Student: The target is a DUF3757 domain-containing protein from Enterobacterales.

Target sequence: MKKIVTMIIVASSLGFSLTSQATENCPALNKIAGASGVFRADGINGEWRGVLQGIIAEKAALQSFEMVLAIQESQTAPSKFQHCTYLVDDDKTLDMKFVLKNENEREFTIQTVGNLWKKEDGPFGLIYDACEKTAPENCIFTVDH

Starting minibinder: MTKEERERAERFAEEVLEVLKENPDANPEKIMDKLIRREYPDIKAPPFKVVRAARELIKKALQ

This is the structural model for those sequences.
């Protein structure tokens, strides 16, 4: 009986889709590097980026995670990722966008993971998919494709 | 929410309620849609927290 690990080699091929770990989450504050109003963090298959306009980064340290937002254009439409939002100070927030590896910045859709995401009706018949009031690492999603 | 976002939500709710006074049969959600489109013409970054807060204020005022 020579199962030869031929199955294991085939599993390695299947591993491309599974080991790519399409799961992403909003970056924890201690993973976000910032300088001169430009903020970055690593994702699994991309990079988080945010820019504060008109603020010196030394005075605008990130304070807390607020939420992540994705938007459905209708009840049956896929959820288009928007950003993770962080509080900077009492009057300012930072939106961090996700840029897929080896791609120009573009729209992409997601599947939300877990039960912490909530849907709310938005304007124009939009559906807001939001995750908030939790650690940013708990707001998990996968990127479609 | 930031102070700026809260103040914006309050102004937004006041504008919707003011339009409702002049148009009592109007749908407040349609009024809100028109005002949002005017204030935020770029839909790519909808003001989620502002819209949510304004809706809560309008709901309370109409009860």

All structures and binding outcomes here are computed predictions, untested by experiment. What does the binder substitution Asp33Phe do?

Tutor: It gives a poorer predicted binder. Asp33, in helix 2, rests against the target's Pro123 and Phe124 and hydrogen-bonds to the Phe124 backbone. Phenylalanine lies against Gly122 and Pro123 instead. Its ring cannot supply that hydrogen bond, which may explain the setback.

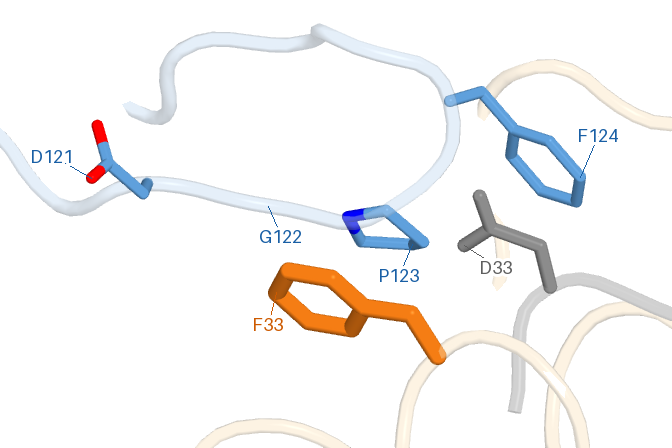
Asp33Phe beside target Asp121 through Phe124, with the old side chain gray, the new one orange and target residues blue. The close-ups each come from a single predicted structure, whose polar contacts are dashed; the discussion ignores those that don't recur across predictions.

Student: What about Glu4Ser/Pro46Arg/Phe48Tyr?

Tutor: The modelled interface deteriorates sharply, leaving no reliable placement for the binder. Originally Glu4 only grazes target Asp91, the loop residue Pro46 meets Tyr128, and Phe48 in helix 3 fills a largely nonpolar patch including Met67, Leu69 and Tyr128. A new charge or hydroxyl could disturb that region, but the effects cannot be separated.

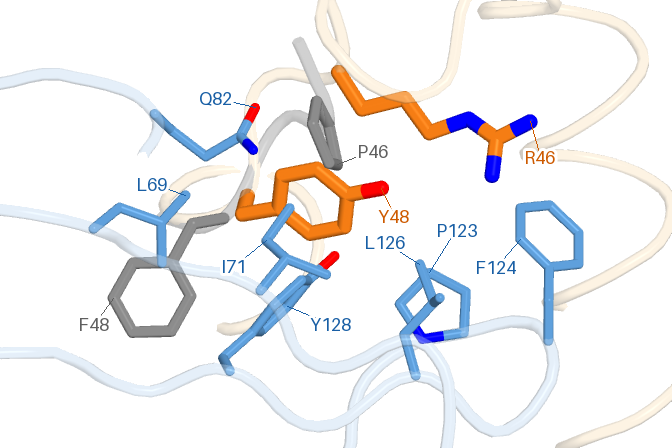
Phe48Tyr and Pro46Arg, overlaid on the earlier pose, near target Leu69, Ile71, Phe124 and Tyr128.

Student: How does Ile36Trp/Arg52Lys/Arg55Trp fare?

Tutor: It is expected to be a much weaker binder, and its position on the target is uncertain. Ile36 normally sits against target Pro123 and Phe124. From helix 3, Arg52 forms salt bridges with target Glu120 and Glu132, while Arg55 hydrogen-bonds to the backbone of Asp121 and Gly122. Tryptophans might crowd this surface, and lysine lacks arginine's broad hydrogen-bonding head.

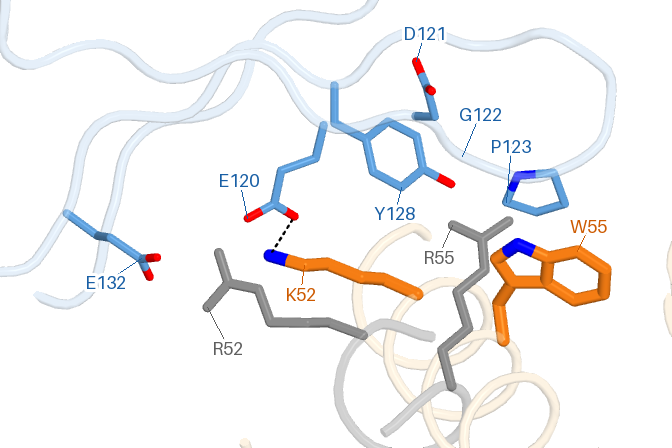
Arg52Lys and Arg55Trp with target Glu120 through Pro123, Tyr128 and Glu132.

Student: And Glu5Phe/Val51Leu/Arg52Ala?

Tutor: This trial is predicted to weaken binding greatly, with no dependable docking. In the starting binder, Glu5 has no lasting target contact and Val51 just brushes Pro123. Alanine cannot keep Arg52's salt bridges, so that substitution is the likeliest cause, though it is not tested alone.

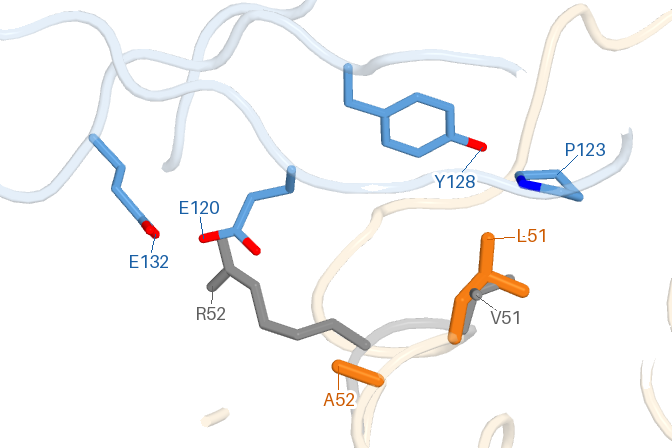
Arg52Ala and Val51Leu near target Glu120, Pro123, Tyr128 and Glu132.

Student: What happens with Arg55Gln?

Tutor: The modelled interface deteriorates. Shorter and uncharged, glutamine only skims target Asp121 and Pro123, without arginine's hydrogen bonds to the backbone. Binder Pro46 also loses contact with target Tyr128, and Phe48 with Glu120, suggesting that Arg55 helps seat the surrounding region.

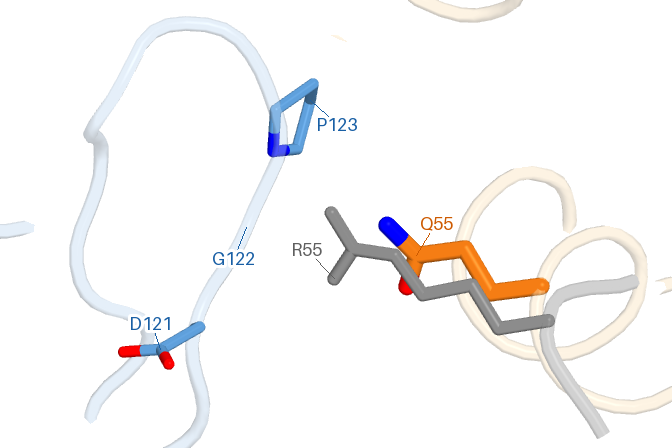
Arg55Gln beside target Asp121, Gly122 and Pro123.

Student: What comes of Lys3Arg/Asp33Gly/Arg52Glu?

Tutor: A far poorer predicted binder, which cannot be placed with confidence. Lys3 in helix 1 originally shares a backbone hydrogen bond with target Asp90, something arginine could in principle keep. Glycine, however, removes the side chain facing target Phe124, and Glu52 would bring negative charge toward Glu120 and Glu132. Either could contribute.

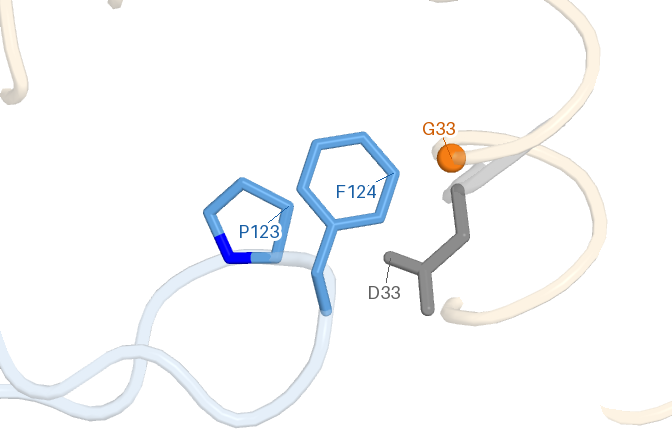
Asp33Gly, overlaid on the earlier pose, beside target Pro123 and Phe124.

Student: How about Phe48Ile?

Tutor: The modelled interface improves, and this becomes the best design so far. Isoleucine keeps contact with target Met67, Leu69, Glu120 and Tyr128 but gives up Ala130, while binder Pro46 loses its packing against Tyr128. A compact, branched hydrophobic group may suit these strands better, although the contacts alone do not explain the gain.

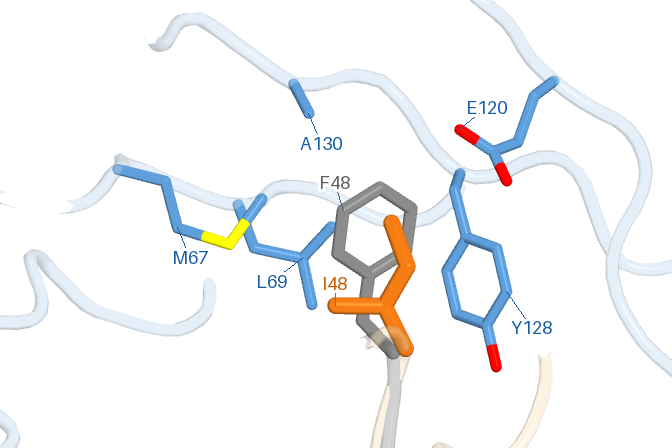
Phe48Ile among target Met67, Leu69, Glu120, Tyr128 and Ala130.

Student: With Ile48 carried forward, what does Lys44Ile do?

Tutor: Predicted binding is essentially unchanged, so Lys44 stays. This loop lysine only grazes target Lys80 and Leu126, and isoleucine is similarly loose beside Glu73 and Leu126. Neither seems to contribute much in this design.

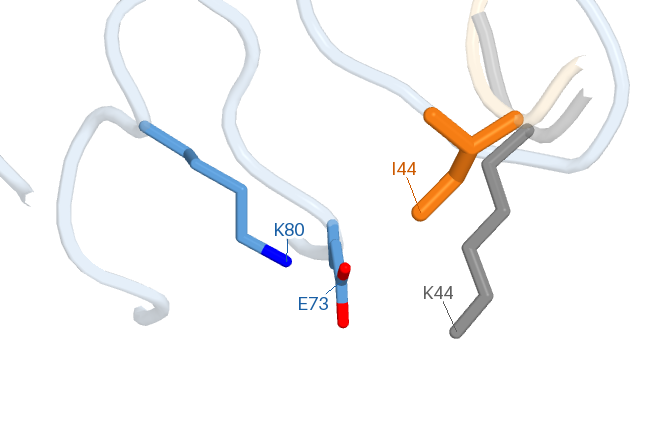
Lys44Ile near target Glu73 and Lys80.

Student: And Arg37Leu?

Tutor: It is expected to be a much weaker binder. Both side chains reach from helix 2 to lie against target Phe124, so the contacts offer no clear explanation. Arginine's length, or the attraction between its flat, charged head and an aromatic ring, may matter.

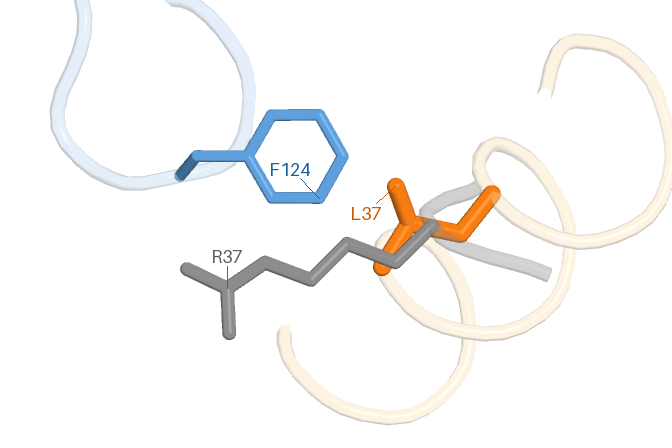
Arg37Leu beside target Phe124.

Student: What is the outcome of Lys44Ala/Lys49Ala/Arg52Lys?

Tutor: The modelled interface deteriorates severely, and no trustworthy arrangement emerges. Binder Lys44 is peripheral at this stage, but Lys49 in helix 3 pairs with target Glu66, and Arg52 with Glu120 and Glu132. Removing one charge and reshaping the other plausibly loosens the helix from this acidic surface.

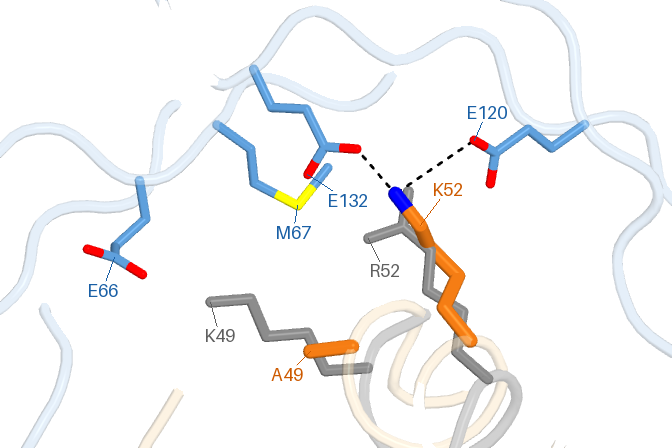
Arg52Lys and Lys49Ala with target Glu66, Met67, Glu120 and Glu132.

Student: How does Asp33Arg/Pro47Gln turn out?

Tutor: It is a far poorer predicted binder, with no settled position. Arginine puts a long, positive side chain where Asp33 hydrogen-bonds to the target's Phe124 backbone. Binder Pro47 has only glancing contact with target Tyr128, but its rigidity may shape the loop before helix 3. Either change could be responsible.

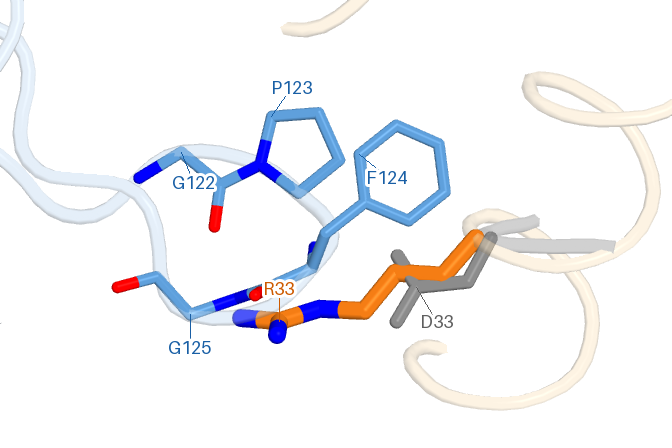
Asp33Arg, overlaid on the earlier pose, near target Gly122 through Gly125.

Student: What about Arg37Tyr?

Tutor: This is predicted to weaken binding. Tyrosine still meets target Phe124, just as arginine and leucine do. Simply covering that ring appears insufficient, and arginine's charge or reach may supply what both replacements lack.

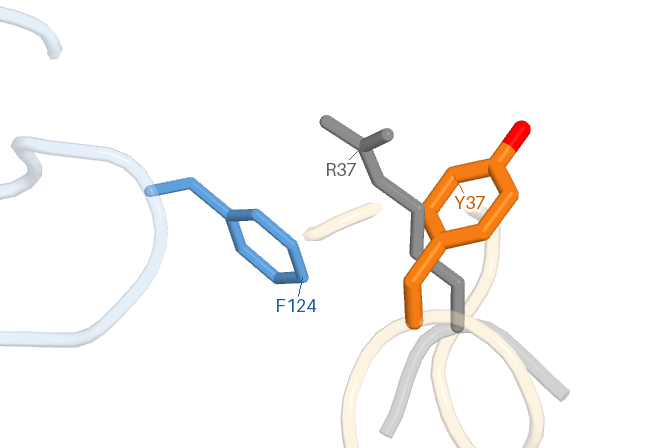
Arg37Tyr beside target Phe124.

Student: What does Glu4Arg/Ile36Leu do?

Tutor: It gives a much better predicted binder, now the best design so far. Glu4 has no persistent contact, whereas Arg4 makes a backbone-mediated hydrogen bond with target Asp91 and brings positive charge toward an acidic loop. Leu36 covers target Pro123 and Phe124 as isoleucine does, with different branching. Elsewhere, binder Lys44 gains a salt bridge to Glu73, and Asp33 loses contact with Pro123. Neither substitution can take the credit alone.

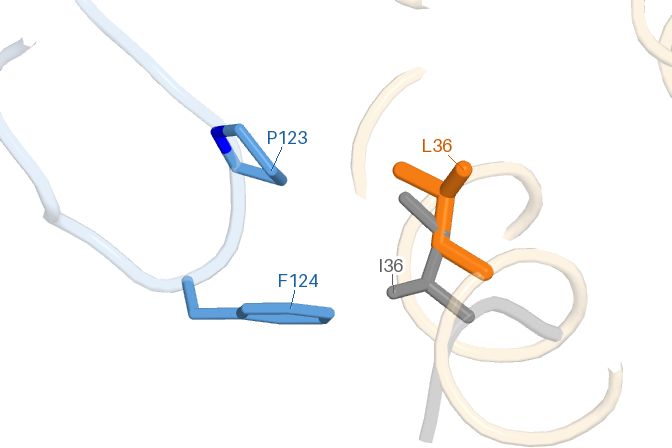
Ile36Leu against target Pro123 and Phe124.

Student: Keeping Arg4, Leu36 and Ile48, what follows from Thr2Val/Arg37Phe/Arg52Pro?

Tutor: Binding is predicted to weaken drastically, and the binder has no reliable placement. Beforehand, Thr2 touches target Asp91, Arg37 meets Phe124, and Arg52 pairs with Glu120 and Glu132. Proline cannot form those salt bridges and may distort helix 3, while the other substitutions could add to the damage.

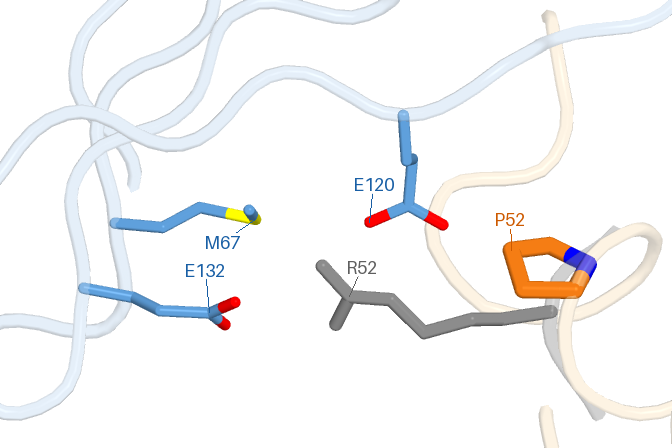
Arg52Pro, overlaid on the earlier pose, near target Met67, Glu120 and Glu132.

Student: And Asp33Phe/Lys44Arg?

Tutor: The modelled interface deteriorates greatly. Binder position 33 trades contact with target Phe124 for Pro123, and Arg44, despite keeping the charge, loses the salt bridge to Glu73. Arg4's hydrogen bond to target Asp91 and Ile48's contact with Glu120 also disappear. Since Phe33 is unfavorable alone in the starting design, Arg44's share is unclear.

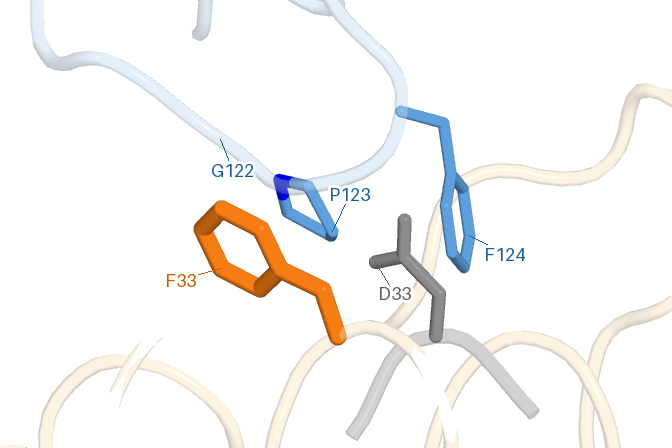
Asp33Phe with target Gly122, Pro123 and Phe124.

Student: How does Asp33Leu compare?

Tutor: It is expected to be a far weaker binder. Leucine touches target Pro123 and Phe124, whereas Asp33 in the best design so far just rests against Phe124. Lost packing therefore does not explain it. Together with phenylalanine, it suggests a preference for a polar or acidic group beside the target backbone.

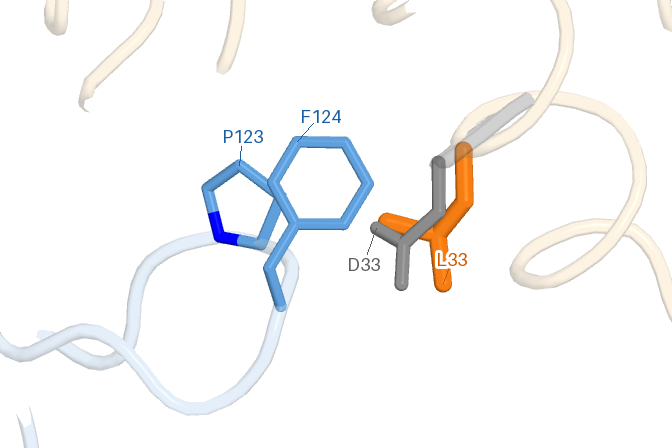
Asp33Leu beside target Pro123 and Phe124.

Student: What happens with Lys3Asp/Arg52Lys/Arg55Thr?

Tutor: The result is a much poorer predicted binder whose docking is unresolved. Lys3 has a backbone-mediated hydrogen bond with target Asp91, where aspartate might be repelled. Threonine is probably too short to replace Arg55's bond to the Asp121 backbone. Lys52 again alters the partner of target Glu120 and Glu132, though its own effect is not isolated.

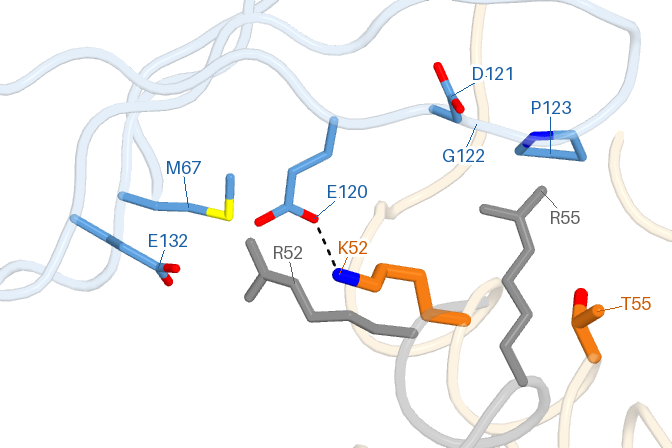
Arg52Lys and Arg55Thr near target Met67, Glu120 through Pro123, and Glu132.

Student: What about Leu36Trp/Pro46Leu?

Tutor: The pair is predicted to weaken binding. Trp36 retains contact with target Pro123 and Phe124. Pro46 by now also nestles against these residues and has a backbone-mediated hydrogen bond with Tyr128, but Leu46 merely brushes Pro123 and Tyr128. The binder loop seems to shift: Ile43 meets target Phe124 and Leu126, Lys44 replaces Ala45 against Ile71, and Ile48 leaves Glu120. The new packing apparently fails to compensate.

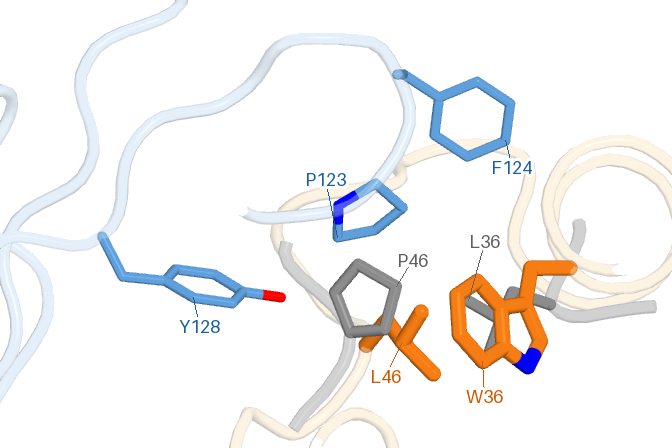
Pro46Leu and Leu36Trp with target Pro123, Phe124 and Tyr128.

Student: And Glu7Arg/Asp33Glu/Ala53Gly?

Tutor: This is predicted to strengthen binding, and all three are kept. In helix 1, Glu7 has no stable contact, but Arg7 forms a salt bridge with target Asp91, and binder Lys3 gains packing and a salt bridge with Asp90. Glu33 keeps aspartate's charge with more reach, restoring contact with target Pro123 and the hydrogen bond to the Phe124 backbone. Position 53 in helix 3 makes no lasting contact before or after. The new polar interactions plausibly help, but their contributions cannot be separated.

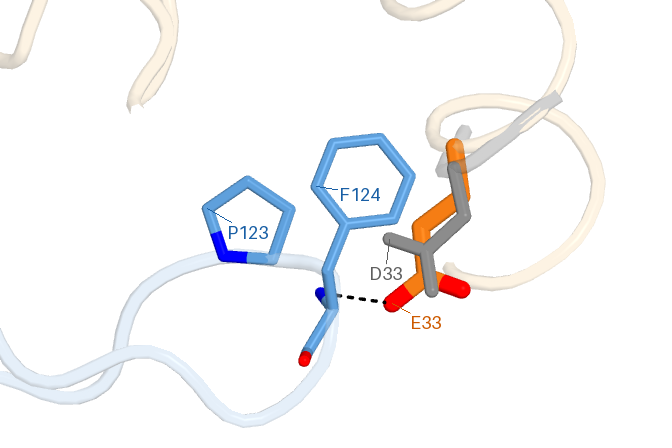
Asp33Glu beside target Pro123 and Phe124.

Student: Which design is best overall?

Tutor: The one carrying Glu4Arg/Glu7Arg/Asp33Glu/Ile36Leu/Phe48Ile/Ala53Gly. It is a far better predicted binder than the starting design, with a confidently modelled interface.

Final sequence: MTKRERRRAERFAEEVLEVLKENPDANPEKIMEKLLRREYPDIKAPPIKVVRGARELIKKALQ

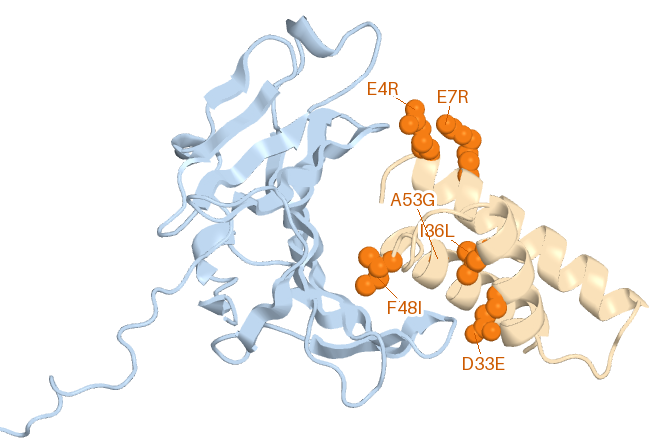
The final complex, with the target pale blue, the binder pale orange and side chains that differ from the start as orange spheres.

Student: What does this target want from a binder?

Tutor: The predictions favor positive side chains facing its acidic patches. Binder Lys3, Arg4 and Arg7 engage target Asp90 and Asp91, Lys44 pairs with Glu73, and Lys49 with Glu66. Arg52 bridges target Glu120 and Glu132, and every variant replacing it loses a reliable pose, although all carry other substitutions too.

Around target Asp121 through Phe124, they favor an acidic residue at binder position 33 and arginine at 55 for hydrogen bonds to the backbone, with arginine at 37 against Phe124. Modest nonpolar side chains complete the fit: Leu36 and Pro46 against target Pro123 and Phe124, and Ile48 against Met67 and Tyr128.

They disfavor hydrophobic replacements at binder position 33, leucine or tyrosine at 37, and glutamine at 55. Bulky replacements at 36 and 46 also look best avoided, though that evidence comes only from combined substitutions.